Scientist: An arginine in a target loop meets both CDR1 and CDR3 of our nanobody. The target is an FHA domain-containing protein from Selenomonadaceae: MPIMEKQHFGKVQIVEGLDKGMKVEVGSKRINIGRRESNELPLTDMNTSRLHAYVIYEEGNHVLHDAKSLNGTYVNGHRITRKILCSGDRIKVGNTIILYEVN

The starting nanobody, numbered sequentially, is: QVQLQESGGGLVQAGDSLRLSCTTSGSTSGIERNGWFRQAPGEEREFGASILRSGRTFYADSVKGRFTISRDNAKNTVYLQMNSLKAEDTAVYYCAAIEEIEYYGGTIIIYWGQGTQVTVSS

This is the structural model for those sequences.
Amino acid sequence: MPIMEKQHFGKVQIVEGLDKGMKVEVGSKRINIGRRESNELPLTDMNTSRLHAYVIYEEGNHVLHDAKSLNGTYVNGHRITRKILCSGDRIKVGNTIILYEVN
Amino acid sequence: QVQLQESGGGLVQAGDSLRLSCTTSGSTSGIERNGWFRQAPGEEREFGASILRSGRTFYADSVKGRFTISRDNAKNTVYLQMNSLKAEDTAVYYCAAIEEIEYYGGTIIIYWGQGTQVTVSS
Repeated sequence: MPIMEKQHFGKVQIVEGLDKGMKVEVGSKRINIGRRESNELPLTDMNTSRLHAYVIYEEGNHVLHDAKSLNGTYVNGHRITRKILCSGDRIKVGNTIILYEVN
Repeated sequence: QVQLQESGGGLVQAGDSLRLSCTTSGSTSGIERNGWFRQAPGEEREFGASILRSGRTFYADSVKGRFTISRDNAKNTVYLQMNSLKAEDTAVYYCAAIEEIEYYGGTIIIYWGQGTQVTVSS
């Protein structure tokens, strides 16, 4: 196998909430989302769990999982436990809205 | 309690640099994150930069590469170095300190400074 550099296939950007403007590139690395400081996308939103949701790269897709959050994870207004993300999806955790986009 | 005092704002020309300072006083042991936010007239307050207790930093896309957040723990001071300033950087800049209290599963308290005006003329 050649040495695979992580490629940035997309981004998650906070578009609503106190952390609005914060952005993390999304490639093959798991992206943890929530209040915990060690998360890849650490939120200041008190209505989120410390580990609220995460994104993994799986078979060419970014897949969002709810991590048994207290308040749930929503995509485009619908509560989910697992969802294959499409470019333009709006993810709601607590009072924070995150836009997923493919580069 | 925690009190924040910003300084270093002012009127500058596009392309100039400014360094903002935010000194924290009071009980600082619970502060896990520091940040700079900004609010232009008629706009919502928006994230600019943050620095975590670990030293990790985050930047809004609009300032990445131009702004640098740093912290001097001995002085309880957080800095925002702003280079290559643009007219759209004009805003009131607020520093913030975020405390997490582990009691009852963790509660976040956000302390805000009073704000310092940065105006960038073209």

Colleague: That is target Arg35. All structures and binding effects here come from computation, not laboratory measurement.

Scientist: Each variant builds on the parent, the best design so far. Binder Tyr59, in CDR2, grazes target Gly21 and Lys23. Does Tyr59→Phe impair binding?

Colleague: No, predicted binding is left intact, and the parent stays. Phe59 grazes Gly21, and binder Asp61 gains a backbone hydrogen bond to that glycine. The hydroxyl seems dispensable.

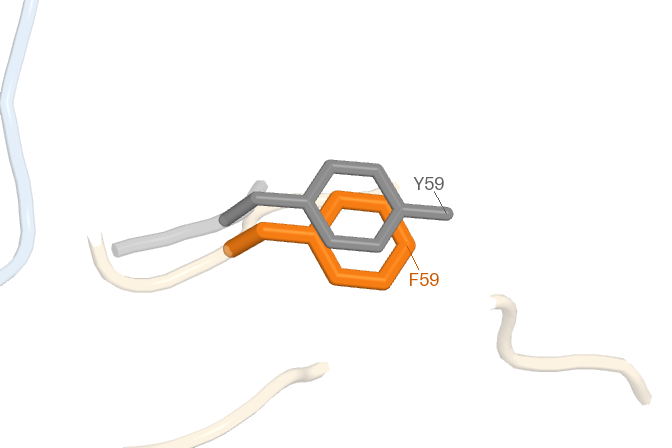
Tyr59→Phe, with the old side chain gray and the new orange; target residues, blue in close-ups, are too distant to appear. Dashes in these pictures mark polar contacts in a single prediction; some don't hold up in repeat predictions, and the text doesn't count them.

Scientist: Binder Ser54, also in CDR2, brushes target Glu37. Can Ser54→Thr be regarded as beneficial?

Colleague: No, it is predicted to be inconsequential, so it isn't kept. Threonine also just brushes Glu37, probably giving its extra methyl little to do.

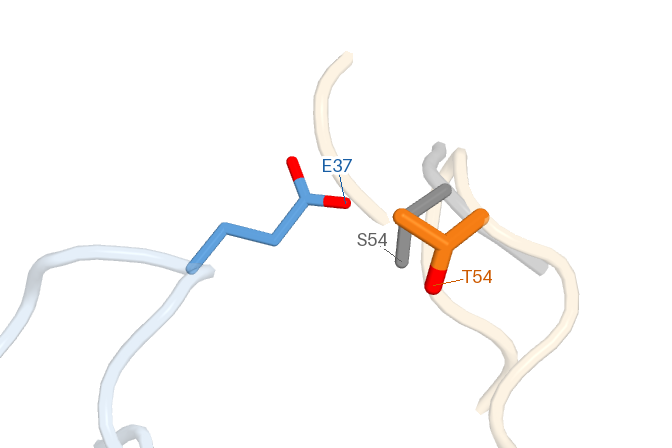
Ser54→Thr beside target Glu37.

Scientist: Binder Arg53 skims target Glu37, Arg56 hydrogen-bonds to the target's Asn39 backbone, and Ile98 packs against target Thr44. Would Arg53→Lys, Arg56→His and Ile98→Gln together hurt the grip?

Colleague: Yes, predicted binding weakens sharply, and no reliable pose emerges. Histidine may fall short of the backbone, but no single change can be blamed.

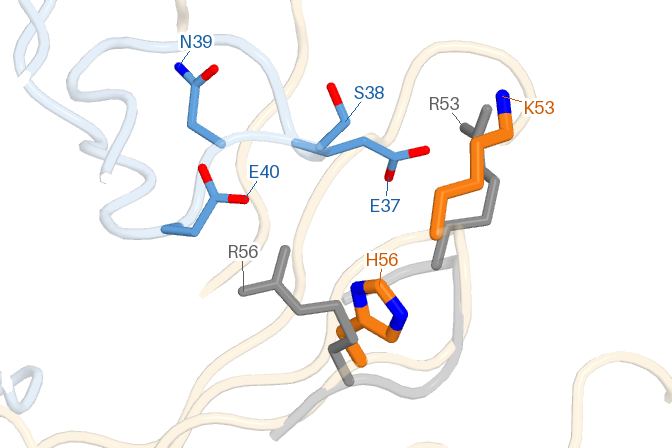
Arg56→His and Arg53→Lys near target Glu37, Ser38, Asn39 and Glu40.

Scientist: In CDR3, binder Ile108 lies against target Arg35, Thr44 and Met46. Is Ile108→Leu a gain or a loss?

Colleague: Seemingly a gain in predicted binding, making this the parent. Leucine keeps the Arg35 and Met46 contacts, while binder Arg33 gains packing against target Glu37. Branching farther from the backbone may fit better, though the contacts don't settle it.

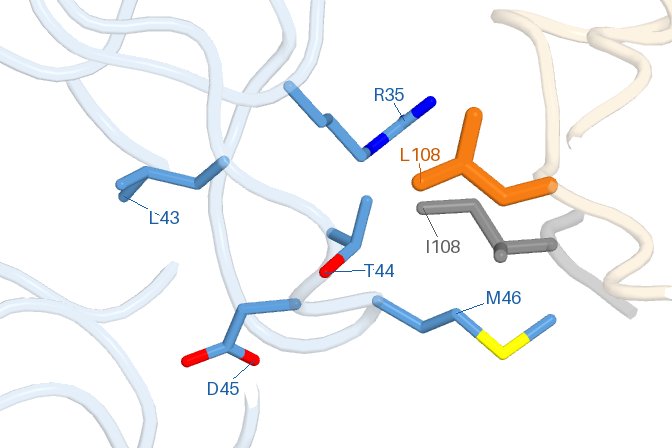
Ile108→Leu with target Arg35, Leu43, Thr44, Asp45 and Met46.

Scientist: Binder Phe58 covers target Met22, Val24 and Pro42, Tyr59 remains peripheral, and Gly106 has a backbone hydrogen bond to target Arg35. Does combining Phe58→Val, Tyr59→Trp and Gly106→Asp impair binding?

Colleague: Yes, severely, in the prediction. Val58 misses Val24, Trp59 only grazes Met22 and Lys23, and Asp106 finds no stable partner. Thinner coverage of that hydrophobic patch is one possible cause.

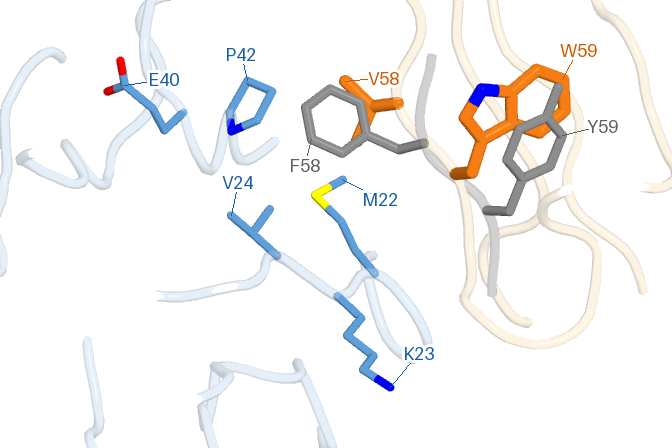
Phe58→Val and Tyr59→Trp near target Met22, Lys23, Val24, Glu40 and Pro42.

Scientist: In this parent, binder Arg56 hydrogen-bonds to the backbone of target Asn39 and Glu40. Can Arg56→Ala be considered beneficial?

Colleague: No, it is predicted to be detrimental. Alanine makes no lasting contact, presumably lacking both the reach and the hydrogen-bond donors this loop calls for.

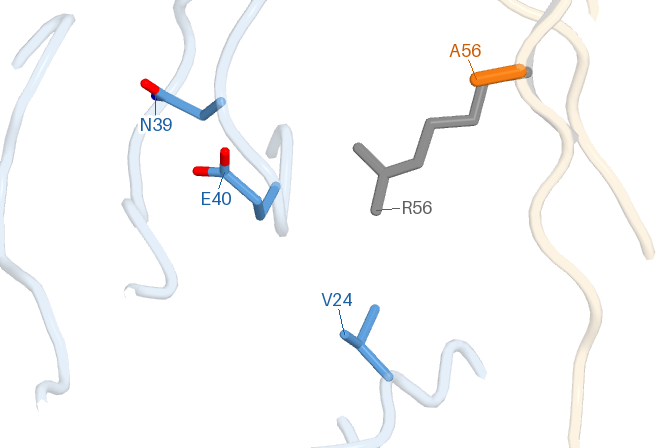
Arg56→Ala near target Val24, Asn39 and Glu40.

Scientist: Binder Leu108 rests on target Arg35 and Met46. Would Leu108→Ala hurt the grip?

Colleague: Yes, expected binding falls steeply, with no dependable placement. A methyl group probably cannot cover the methionine and the arginine's hydrocarbon stem as leucine or isoleucine can.

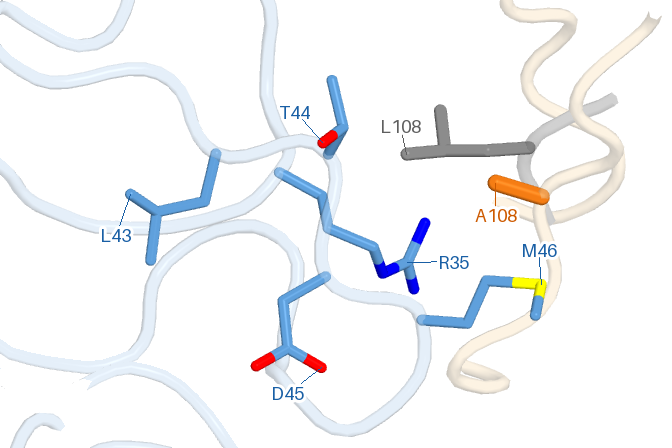
Leu108→Ala with target Arg35, Leu43, Thr44, Asp45 and Met46.

Scientist: Binder Phe58 covers its hydrophobic patch, Ile98 now just brushes target Thr44, and Gly106's backbone bonds to target Arg35. Are Phe58→Leu, Ile98→Tyr and Gly106→Gln together a gain or a loss?

Colleague: Apparently a large loss in modelled binding, leaving the pose uncertain. Losing the aromatic ring at 58 may again matter, but the other changes confound that reading.

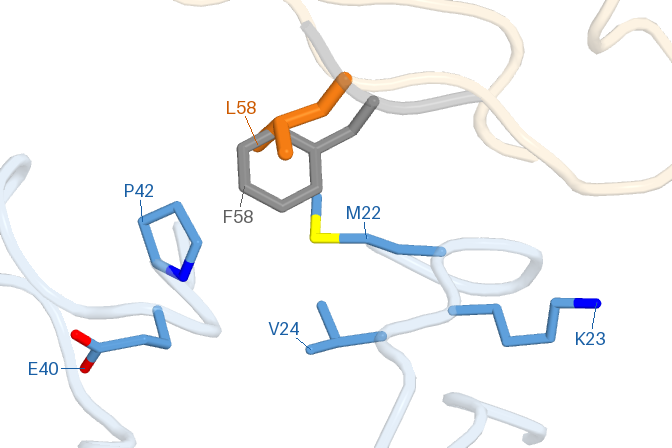
Phe58→Leu near target Met22, Lys23, Val24, Glu40 and Pro42.

Scientist: Binder Tyr59 still skims target Gly21 and Lys23. Does Tyr59→Phe impair binding now that Leu108 is present?

Colleague: No, predicted binding holds, and the parent stays. The ring brushes both residues and Met22, which again suggests the hydroxyl contributes little.

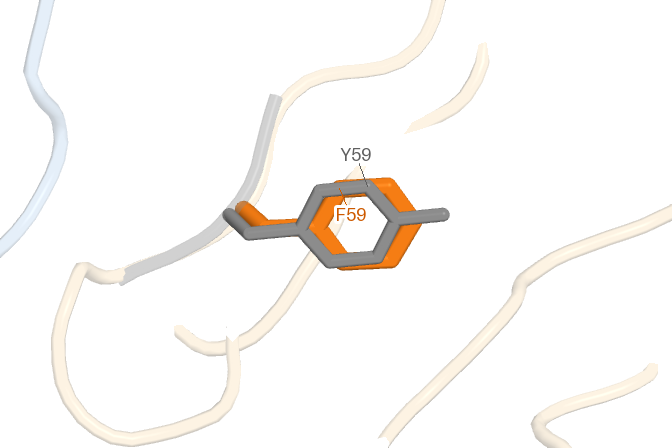
Tyr59→Phe, with no target residue near enough to draw.

Scientist: In CDR1, binder Arg33 hydrogen-bonds to the backbone of target Arg35 and Leu43 and leans on Glu37. Can Arg33→Asn be regarded as beneficial?

Colleague: No, it is predicted to be highly detrimental, and no convincing complex forms. Asparagine can donate hydrogen bonds, but is probably too short to bridge those backbone sites.

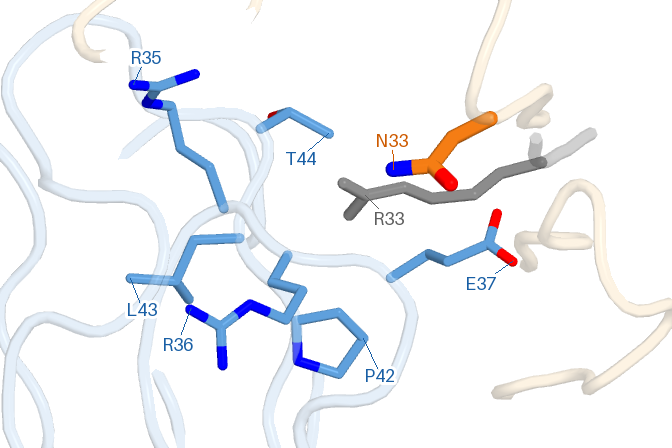
Arg33→Asn among target Arg35, Arg36, Glu37, Pro42, Leu43 and Thr44.

Scientist: Alongside that bridge and Phe58's packing, binder Leu52 lightly touches target Glu37 and Pro42. Would Arg33→Lys, Leu52→Thr and Phe58→Leu together hurt the grip?

Colleague: Yes, predicted binding drops heavily, without a trustworthy pose. Lysine keeps the charge but lacks arginine's forked set of donors. That may matter, although either accompanying change could be responsible.

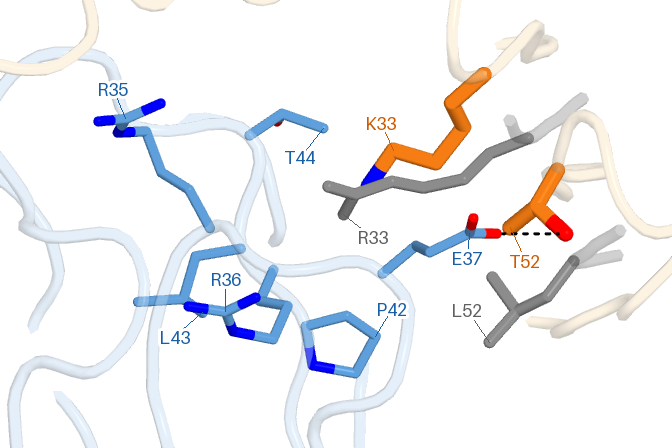
Arg33→Lys and Leu52→Thr near target Arg35, Arg36, Glu37, Pro42, Leu43 and Thr44.

Scientist: Binder Glu32 lies against the like-charged target Glu37, while Gly105 and Gly106 make backbone hydrogen bonds to target Arg35. Are Glu32→Asp, Gly105→Leu and Gly106→Asp together a gain or a loss?

Colleague: A predicted gain, and all three enter the parent. Asp32 still touches Glu37, Leu105 has no stable contact, and Asp106 keeps the backbone bond while adding a salt bridge to Arg35. Binder Glu100 and Glu102 gain packing against target Arg50. The added bridge or eased repulsion could help, but neither is isolated, and Asp106 found no partner in its earlier combination.

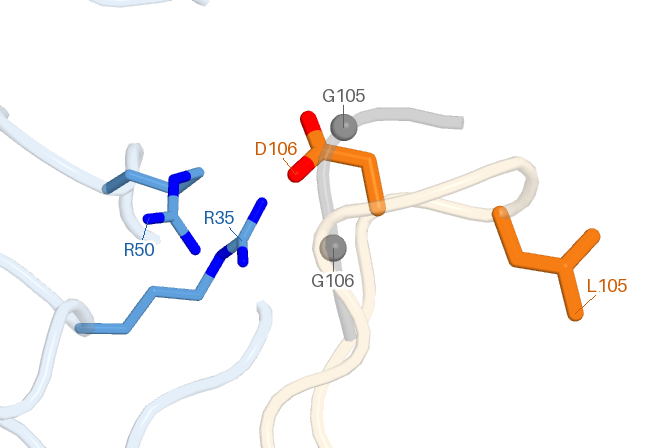
Gly106→Asp and Gly105→Leu with target Arg35 and Arg50.

Scientist: Binder Ile98 grazes target Thr44, while Glu102 and Asp106 form salt bridges with target Arg50 and Arg35, respectively. Does combining Ile98→Tyr, Glu102→Tyr and Asp106→Gly impair binding?

Colleague: Yes, predicted binding is greatly impaired. Tyr98 packs against Thr44, but Tyr102 merely skims Arg50, and Gly106 keeps only the backbone bond. Binder Glu100 loses its bridge to Arg35 too, and framework packing against target Leu18 and Asp19 thins. Lost charge pairing is a plausible cause.

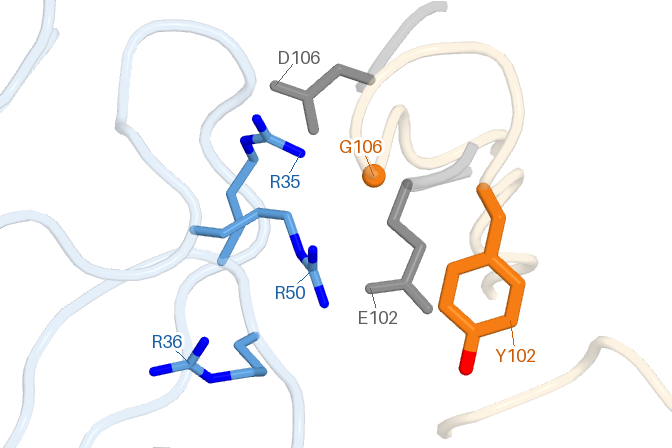
Asp106→Gly and Glu102→Tyr near target Arg35, Arg36 and Arg50.

Scientist: Binder Arg56 now packs against target Glu40 while keeping both backbone bonds. Can Arg56→Phe be considered beneficial?

Colleague: No, the predicted loss is large. Phenylalanine makes no lasting contact, and new backbone bonds from the framework don't compensate. Together with the alanine result, this suggests the position needs donors and that bulk is no substitute.

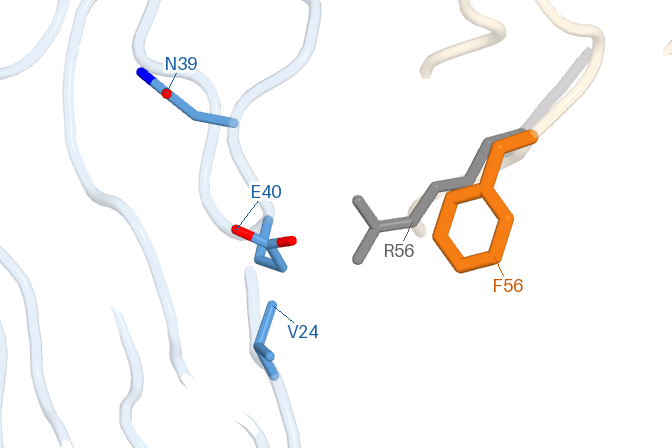
Arg56→Phe near target Val24, Asn39 and Glu40.

Scientist: Binder Glu100 packs against target Arg35 and Arg50 and forms salt bridges with both. Would Glu100→Asp hurt the grip?

Colleague: No, it is expected to improve it, so this becomes the parent. Aspartate keeps both bridges, though packing against Arg50 goes, as does binder Arg53's backbone bond to target Glu37. A shorter, less flexible acid may be easier to hold in place, but the contacts alone don't explain the gain.

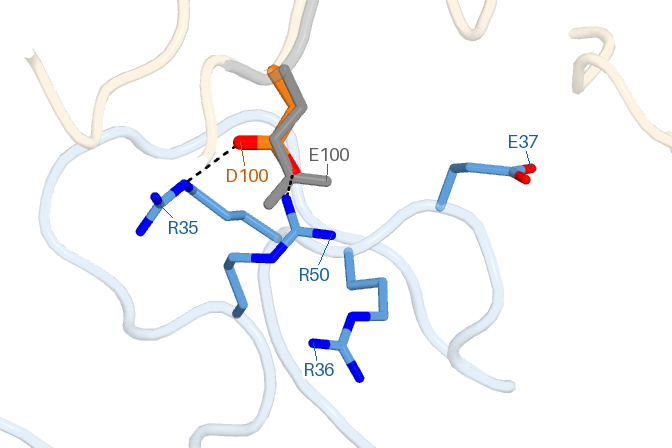
Glu100→Asp with target Arg35, Arg36, Glu37 and Arg50.

Scientist: Binder Arg33 and Arg56 hold the target's backbone, and Ile101 brushes target Arg35. Are Arg33→Trp, Arg56→Ser and Ile101→Leu together a gain or a loss?

Colleague: Seemingly a large loss in predicted binding, with no settled pose. Removing both arginines probably matters, since replacing either alone is unfavorable.

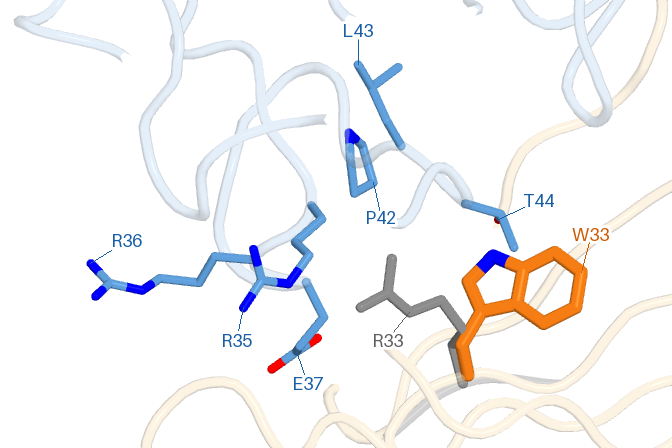
Arg33→Trp laid onto the parent's pose, near target Arg35, Arg36, Glu37, Pro42, Leu43 and Thr44.

Scientist: Which design comes out best?

Colleague: The one carrying Glu32→Asp, Glu100→Asp, Gly105→Leu, Gly106→Asp and Ile108→Leu. It is predicted to bind far better than the start, with a confidently modelled interface: QVQLQESGGGLVQAGDSLRLSCTTSGSTSGIDRNGWFRQAPGEEREFGASILRSGRTFYADSVKGRFTISRDNAKNTVYLQMNSLKAEDTAVYYCAAIEDIEYYLDTLIIYWGQGTQVTVSS

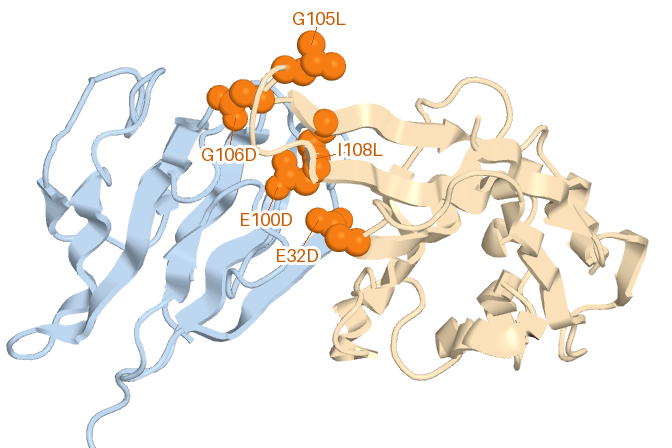
The final complex, with the target pale blue, the binder pale orange and changed side chains as orange spheres.

Scientist: What does this target want from a binder?

Colleague: The predictions favor arginines at binder 33 and 56, donating hydrogen bonds to the target's loop backbone. They favor acids facing target Arg35 and Arg50: aspartate at 100 and, less certainly, Glu102 and Asp106. Leucine suits 108, against target Arg35, Thr44 and Met46. Phe58 seems worth keeping over target Met22, Val24 and Pro42, though it never changes alone.

The framework adds contacts that go untested: binder Phe37 and Trp112 on target Leu18, Phe47 on Asp19 and Met22, and Asp61 paired with Lys23. Conservative changes at binder 54 and 59 make little difference. The predictions argue against replacing either anchoring arginine, shrinking 108 or stripping acids from CDR3.